Q: The target is a DUF4625 domain-containing protein from Sphingobacterium.

Target sequence: MNRLSLCIAVVLLTMACGKKDNPQPENELTYNGQAITLASASYIIANDYESLEVYSEDQQCMINILLSKLGNEVAQGTYTYANQNNNPNYNPSENFWYGHILVADEPVDEVVSGSVSIRKTGSNYQITFDLVAEKSTIKGRYAGPVNISP

Starting minibinder: MRKRVKVKIYKDGFYLIAVITDEDGDEVTIYIPLADPENLDKDFKKIAAIILKALQSAGYIVELE

This is the structural model for those sequences.
């Protein structure tokens, strides 16, 4: 019956619109073929810059993104790498000026392009990395609290 | 295992000041004059990036303050 099928479809659509899980693992970053579990994040609001720091469980691996001074809260937006030193088009609201990743005993790997996205959802944050560093790509996501330092 | 340092970097007038503290509480303060008065923020960021890269290439995890 068309009306019964429509009622079932409406109920299913309502349930499907409620929540959708992302098949990509949360709190994981892929770098140089390695999966790194991300466990914590800090955001530093200094006088002359802002810094996002995201750490592995053992605190021995981290990714660091430096933004301009923007405000007094964790920045929200999508920020694309731009070398501020030689780029007249650098825009504090759209760009970050330095990034790198440290992994265990490997040399530091500096970001040369790509983006980071920061969004607040309730009391937590969703941070997505889509970056190119000198040696490899940095792709992943952190979902969780962010410790904010003045 | 990488060792940690805490680093506070800021401008004071025409200087970049970096305060570096190791896990034992030993502290070094570096004063670096900024050369371009028309673009102090650019010089600051350039020198700050150099300091961070140098410390981390030497094997430290840098915790900014």
């Amino acid at each position: 019956m068309n009306r019964l099928s429509l009622c079932i479809a409406v109920v299913l659509l309502t349930m499907a619109c409620g929540k959708k899980d992302n098949p990509q693992p949360e709190n994981e970053l892929t770098y140089n073929g390695q999966a790194i579990t991300l466990a914590s994040a800090s955001y530093i609001i200094a006088n002359d810059y802002e810094s996002l720091e995201v750490y592995s469980e053992d605190q021995q691996c981290m990714i660091n993104i430096l933004l301009s001074k923007l405000g007094n809260e964790v920045a929200q937006g999508t920020y694309t790498y731009a070398n501020q030193n030689n780029n007249p088009n650098y825009n504090p609201s759209e760009n970050f000026w330095y990034g790198h990743i440290l992994v265990a005993d490997e040399p530091v790997d500096e970001v040369v392009s790509g983006s980071v996205s920061i969004r607040k959802t309730g009391s937590n944050y969703q941070i997505t990395f889509d970056l190119v560093a000198e040696k490899s790509t940095i792709k992943g996501r952190y979902a969780g609290p962010v410790n904010i330092s003045p | 295992m990488r060792k940690r340092v805490k680093v506070k970097i800021y401008k004071d007038g025409f200087y970049l000041i970096a305060v570096i503290t190791d896990e034992d509480g030993d502290e070094v303060t570096i004063y670096i004059p900024l050369a371009d008065p028309e673009n102090l923020d650019k010089d600051f960021k350039k020198i700050a990036a150099i300091i961070l890269k140098a410390l981390q290439s030497a094997g430290y995890i840098v915790e900014l303050e």

A: All structures and binding changes here are computed predictions, not experimental observations.

Q: What do the binder mutations F44->Y and A48->H do?

A: Predicted affinity falls sharply. In the starting helix, F44 rests against the target's D48 and Y49, and A48 against its W97. The variant has no reliable pose, so neither mutation can be singled out.

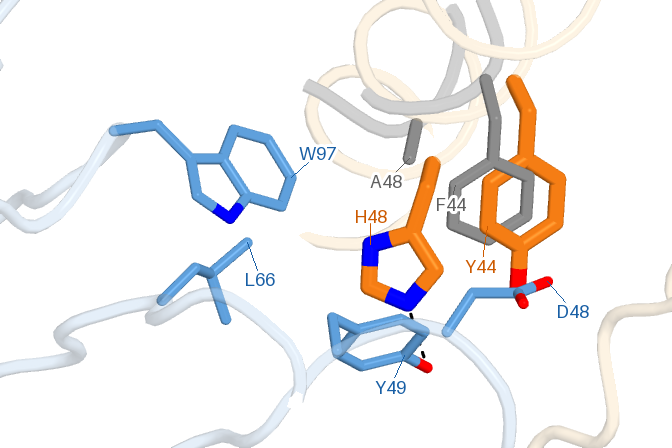
F44->Y and A48->H near target D48, Y49, L66 and W97, with old side chains gray, new ones orange and target residues blue. Throughout, dashed lines are the polar contacts of just the one model drawn; some don't hold up in repeat predictions, and the text doesn't count them.

Q: What about K45->L, in the same helix?

A: It is predicted to be very damaging, with no dependable pose. K45 hydrogen-bonds to target S68 and Q84 and lies against W97. Leucine cannot make those bonds, which may explain the loss.

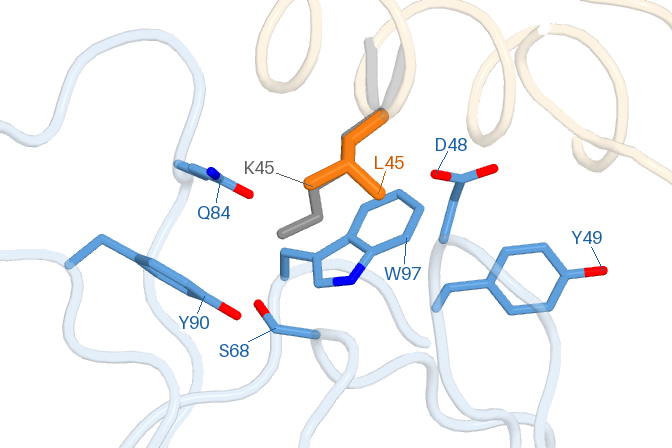
K45->L overlaid on the earlier pose, near target S68, Q84 and W97.

Q: And K45->V with K46->R?

A: The pair is predicted to bind far worse, and its placement is uncertain. Valine also lacks lysine's reach and amine, though replacing K46, which touches target N85, could contribute.

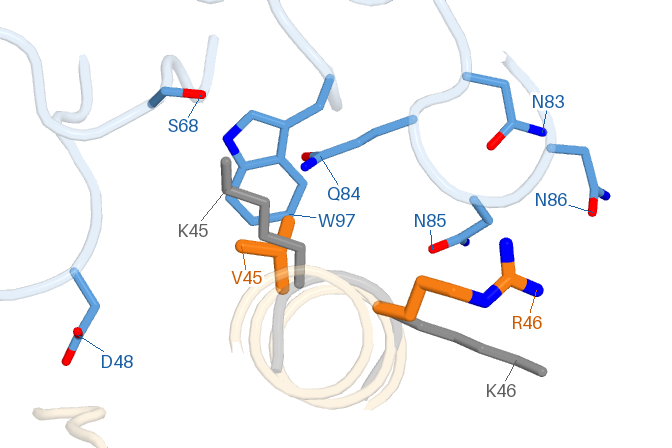
K45->V and K46->R overlaid on the earlier pose, near target S68, Q84, N85 and W97.

Q: How do M1->Q and L52->M fare?

A: They are expected to reduce affinity greatly. M1, in a loop, originally meets target Q60, and the helix's L52 meets target L66. Without a credible new pose, the cause stays unclear.

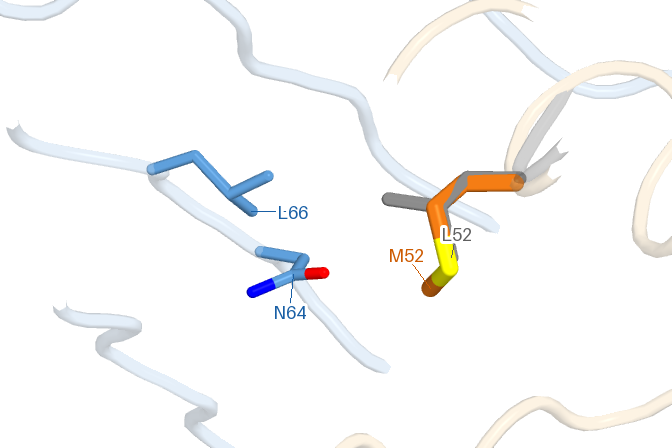
L52->M overlaid on the earlier pose, near target N64 and L66.

Q: What happens with K45->W?

A: Predicted affinity falls steeply, and the pose is unresolved. A rigid ring serves no better than leucine, suggesting that this site prefers a slender chain with a polar tip.

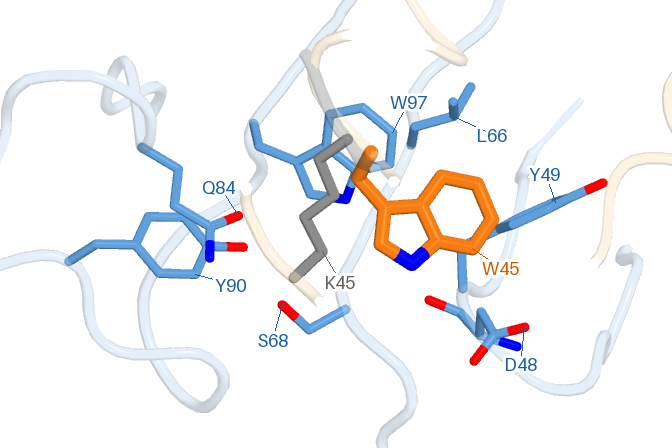
K45->W overlaid on the earlier pose, near target S68, Q84 and W97.

Q: And F44->Y alone?

A: It is predicted to weaken binding severely, leaving no trustworthy pose. The added hydroxyl may not fit against target D48 and Y49. This mutation could by itself account for the earlier result with A48->H.

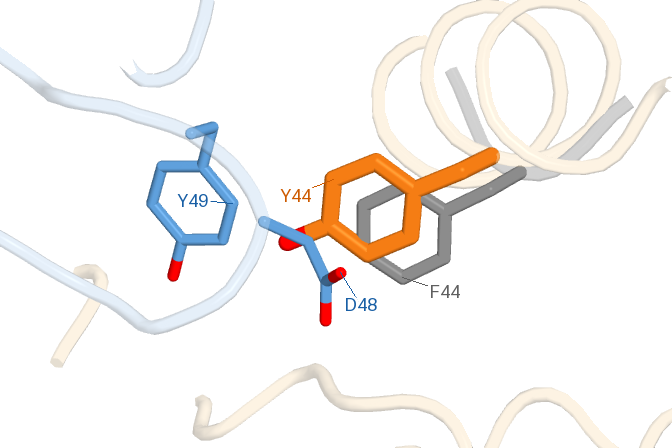
F44->Y overlaid on the earlier pose, near target D48 and Y49.

Q: What about Y10->R with K46->H?

A: This variant is predicted to bind worse. Strand position 10 only grazes target D48 either way, while H46 mostly loses contact with target N85. Binder K11 also loses its salt bridge to target D48, and K45 its packing against target S68.

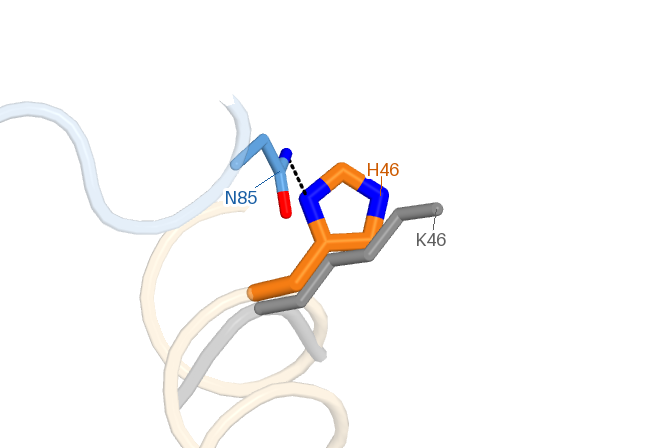
K46->H beside target N85.

Q: How about R4->F and I61->L, both in strands?

A: Predicted affinity falls, so the starting design remains the current lead. F4 cannot keep arginine's hydrogen bond to the target's Q59 backbone, and L61 trades target Q60 for M62. Either could be responsible.

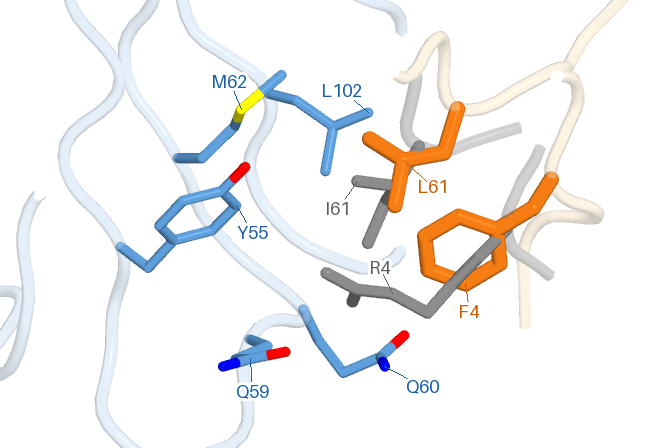
I61->L and R4->F near target Y55, Q59, Q60, M62 and L102.

Q: What does I61->M do?

A: It is predicted to strengthen binding, giving a new current lead. Methionine keeps isoleucine's contact with target Q60 and adds Y55, M62 and L102, although binder L52 slips off target L66. An unbranched, flexible chain probably fits this largely hydrophobic patch better.

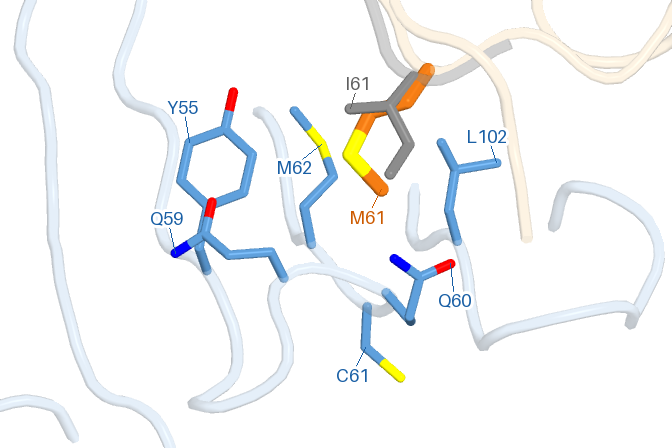
I61->M among target Y55, Q60, M62 and L102.

Q: And adding M1->L and K46->N?

A: Predicted affinity rises, and both are carried forward. L1 only brushes target Q60 and D105, whereas N46 turns lysine's packing against target N85 into a hydrogen bond. That amide pairing is a plausible cause, but is not isolated.

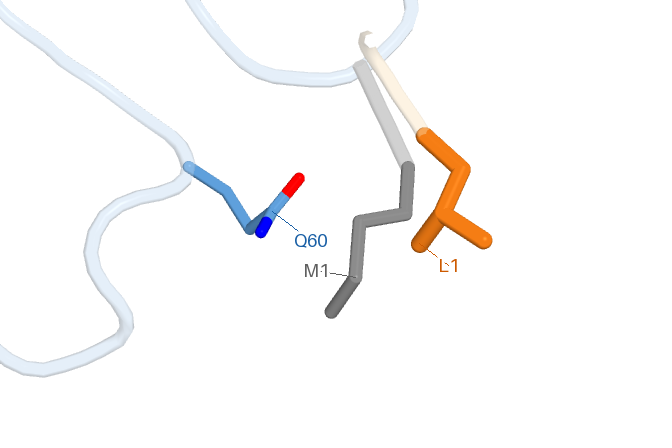
M1->L beside target Q60.

Q: What about A48->L?

A: It is predicted to be tolerated, without a gain, so alanine stays. Leucine reaches beyond target W97 to Y49 and L66. Other contacts shift, perhaps offsetting this: binder R4 loses its bond to target Q59, and Q56 its packing against target H100 and V108.

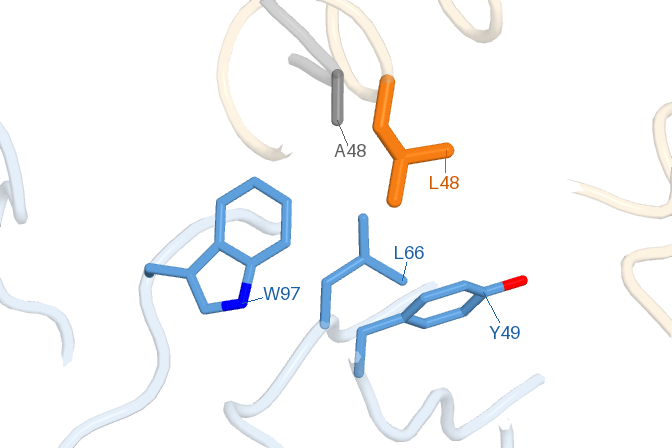
A48->L among target Y49, L66 and W97.

Q: How do N46->Q and Q56->S fare?

A: Together they are expected to enhance affinity, and they join the current lead. Q46 touches target N85 without the hydrogen bond, while the helix's S56 gives up target H100 and L102, keeping V108. Binder L52 regains target L66, so a smaller neighbor may let the helix settle, but the contacts offer no clear explanation.

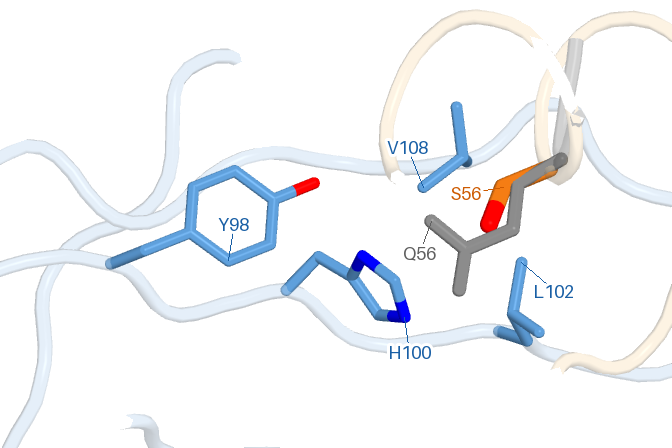
Q56->S near target Y98, H100, L102 and V108.

Q: What about K11->R with L64->I?

A: The variant is predicted to bind far worse. R11 keeps a backbone bond to target D48 but loses the salt bridge and packing. I64 retains target Y49 and its backbone bond to E53, but swaps L66 for S51, and binder E65 loses its backbone bond to target Y49. Isoleucine's branching near the backbone may displace this strand.

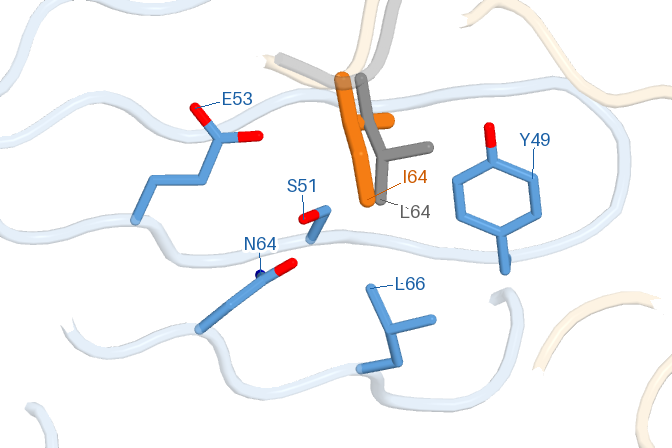
L64->I near target Y49, S51, E53 and L66.

Q: And R2->Y with E63->M?

A: They are predicted to be advantageous and enter the current lead. Y2 keeps arginine's packing on target L102 and bonds to the target backbone at E106 and V108 instead of A104 and E106. Binder K53 also gains target V108. Strand position 63 stays marginal to target E53 and Y55, though removing a negative charge near E53 could help, so the credit is undecided.

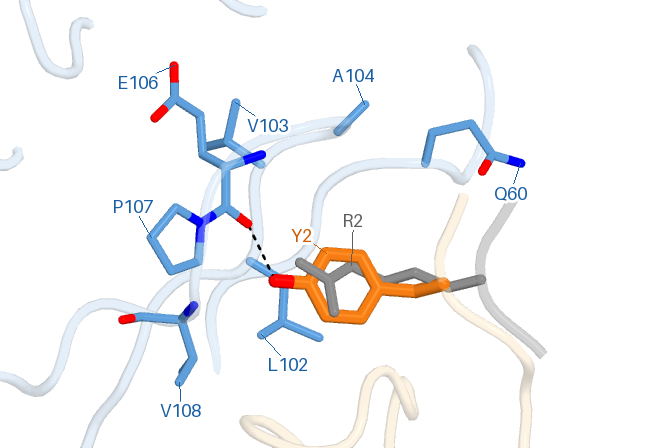
R2->Y near target L102, A104, E106 and V108.

Q: What do L1->M and K11->R do?

A: Predicted affinity holds steady, and neither is kept. M1 meets target Q60 as leucine does, and R11 again retains only its backbone bond to target D48. This points toward L64->I as the earlier problem, though it never appears alone.

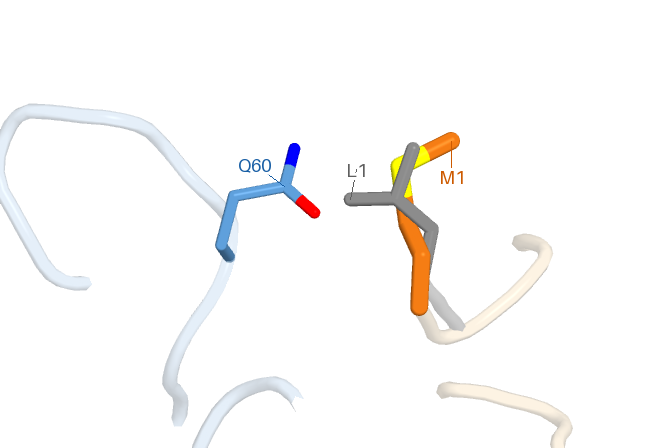
L1->M beside target Q60.

Q: How about K11->R with E23->K?

A: The pair is predicted to be tolerated, leaving the current lead in place. Loop position 23 makes no lasting target contact with either charge. R11 again lacks the salt bridge to target D48, which therefore seems dispensable here.

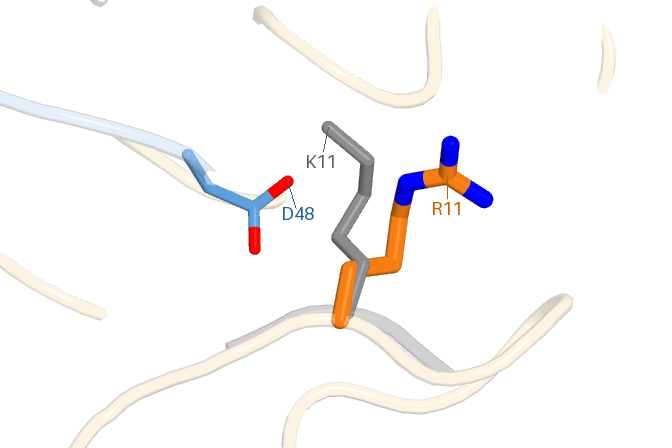
K11->R beside target D48.

Q: And L1->M with Q46->N?

A: Predicted affinity is essentially unchanged, so neither is adopted. M1 still meets target Q60, and either amide at 46 hydrogen-bonds to target N85 in this background. Binder K42 gains contact with N85, while K53 loses a salt bridge to target E134.

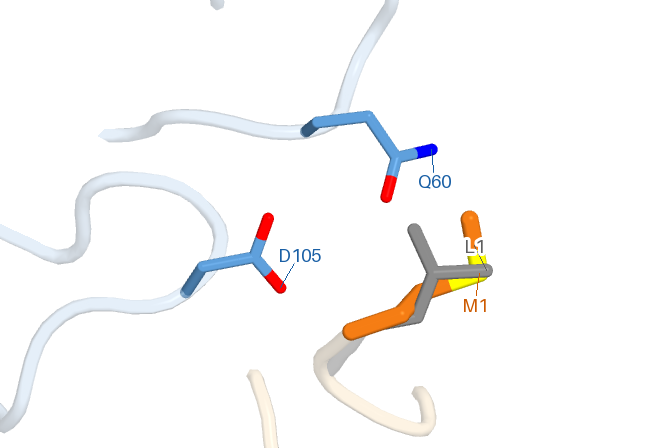
L1->M near target Q60 and D105.

Q: What about Q46->N with M63->R?

A: It is predicted to bind about as well, and the current lead stands. N46 keeps the bond to target N85. R63, like methionine, only skims target E53 and Y55, forming no salt bridge.

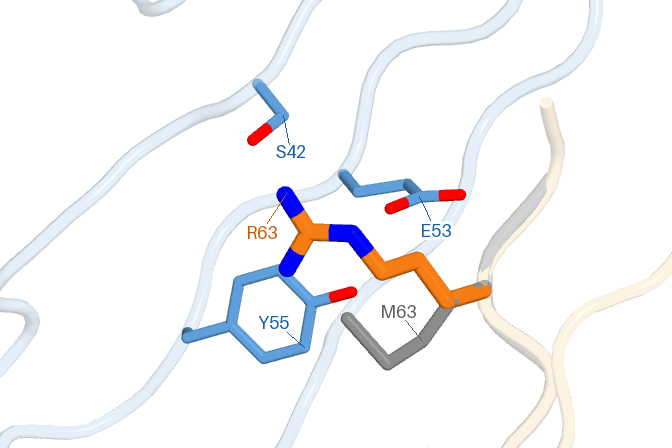
M63->R near target S42, E53 and Y55.

Q: Which design comes out best, and what does this target want?

A: The best carries M1->L, R2->Y, K46->Q, Q56->S, I61->M and E63->M. It has a confidently modelled interface and is predicted to bind far better than the start.

Final sequence: LYKRVKVKIYKDGFYLIAVITDEDGDEVTIYIPLADPENLDKDFKQIAAIILKALSSAGYMVMLE

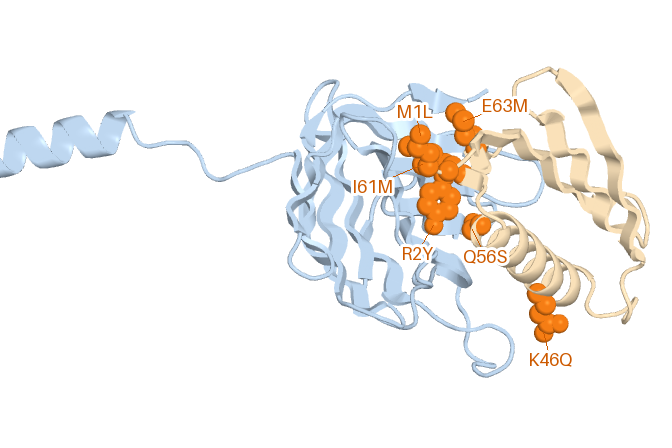
The final complex, with the target pale blue, the binder pale orange and side chains that differ from the start as orange spheres.

On the binder's helix, the predictions favor phenylalanine at 44 against target D48 and Y49, lysine at 45 against target S68, Q84 and W97, and an amide at 46 for target N85. Binder L52 covers target L66 and Y98, S56 meets target V108, and K53 pairs with target E110 and E134.

Beyond the helix, they favor methionine at 61 in the target's Y55, M62 and L102 patch, the only gain traced to a single mutation. They also favor keeping L64 against target Y49 and L66, with Y2 and R4 bonding to the target's backbone. Binder positions 1, 11, 23, 48 and 63 appear more forgiving.

The predictions argue most clearly against tyrosine at 44 and hydrophobic replacements at 45. Isoleucine at 64 is suspect, and methionine at 52, phenylalanine at 4 and histidine at 46 merit caution, though each appears only in combination.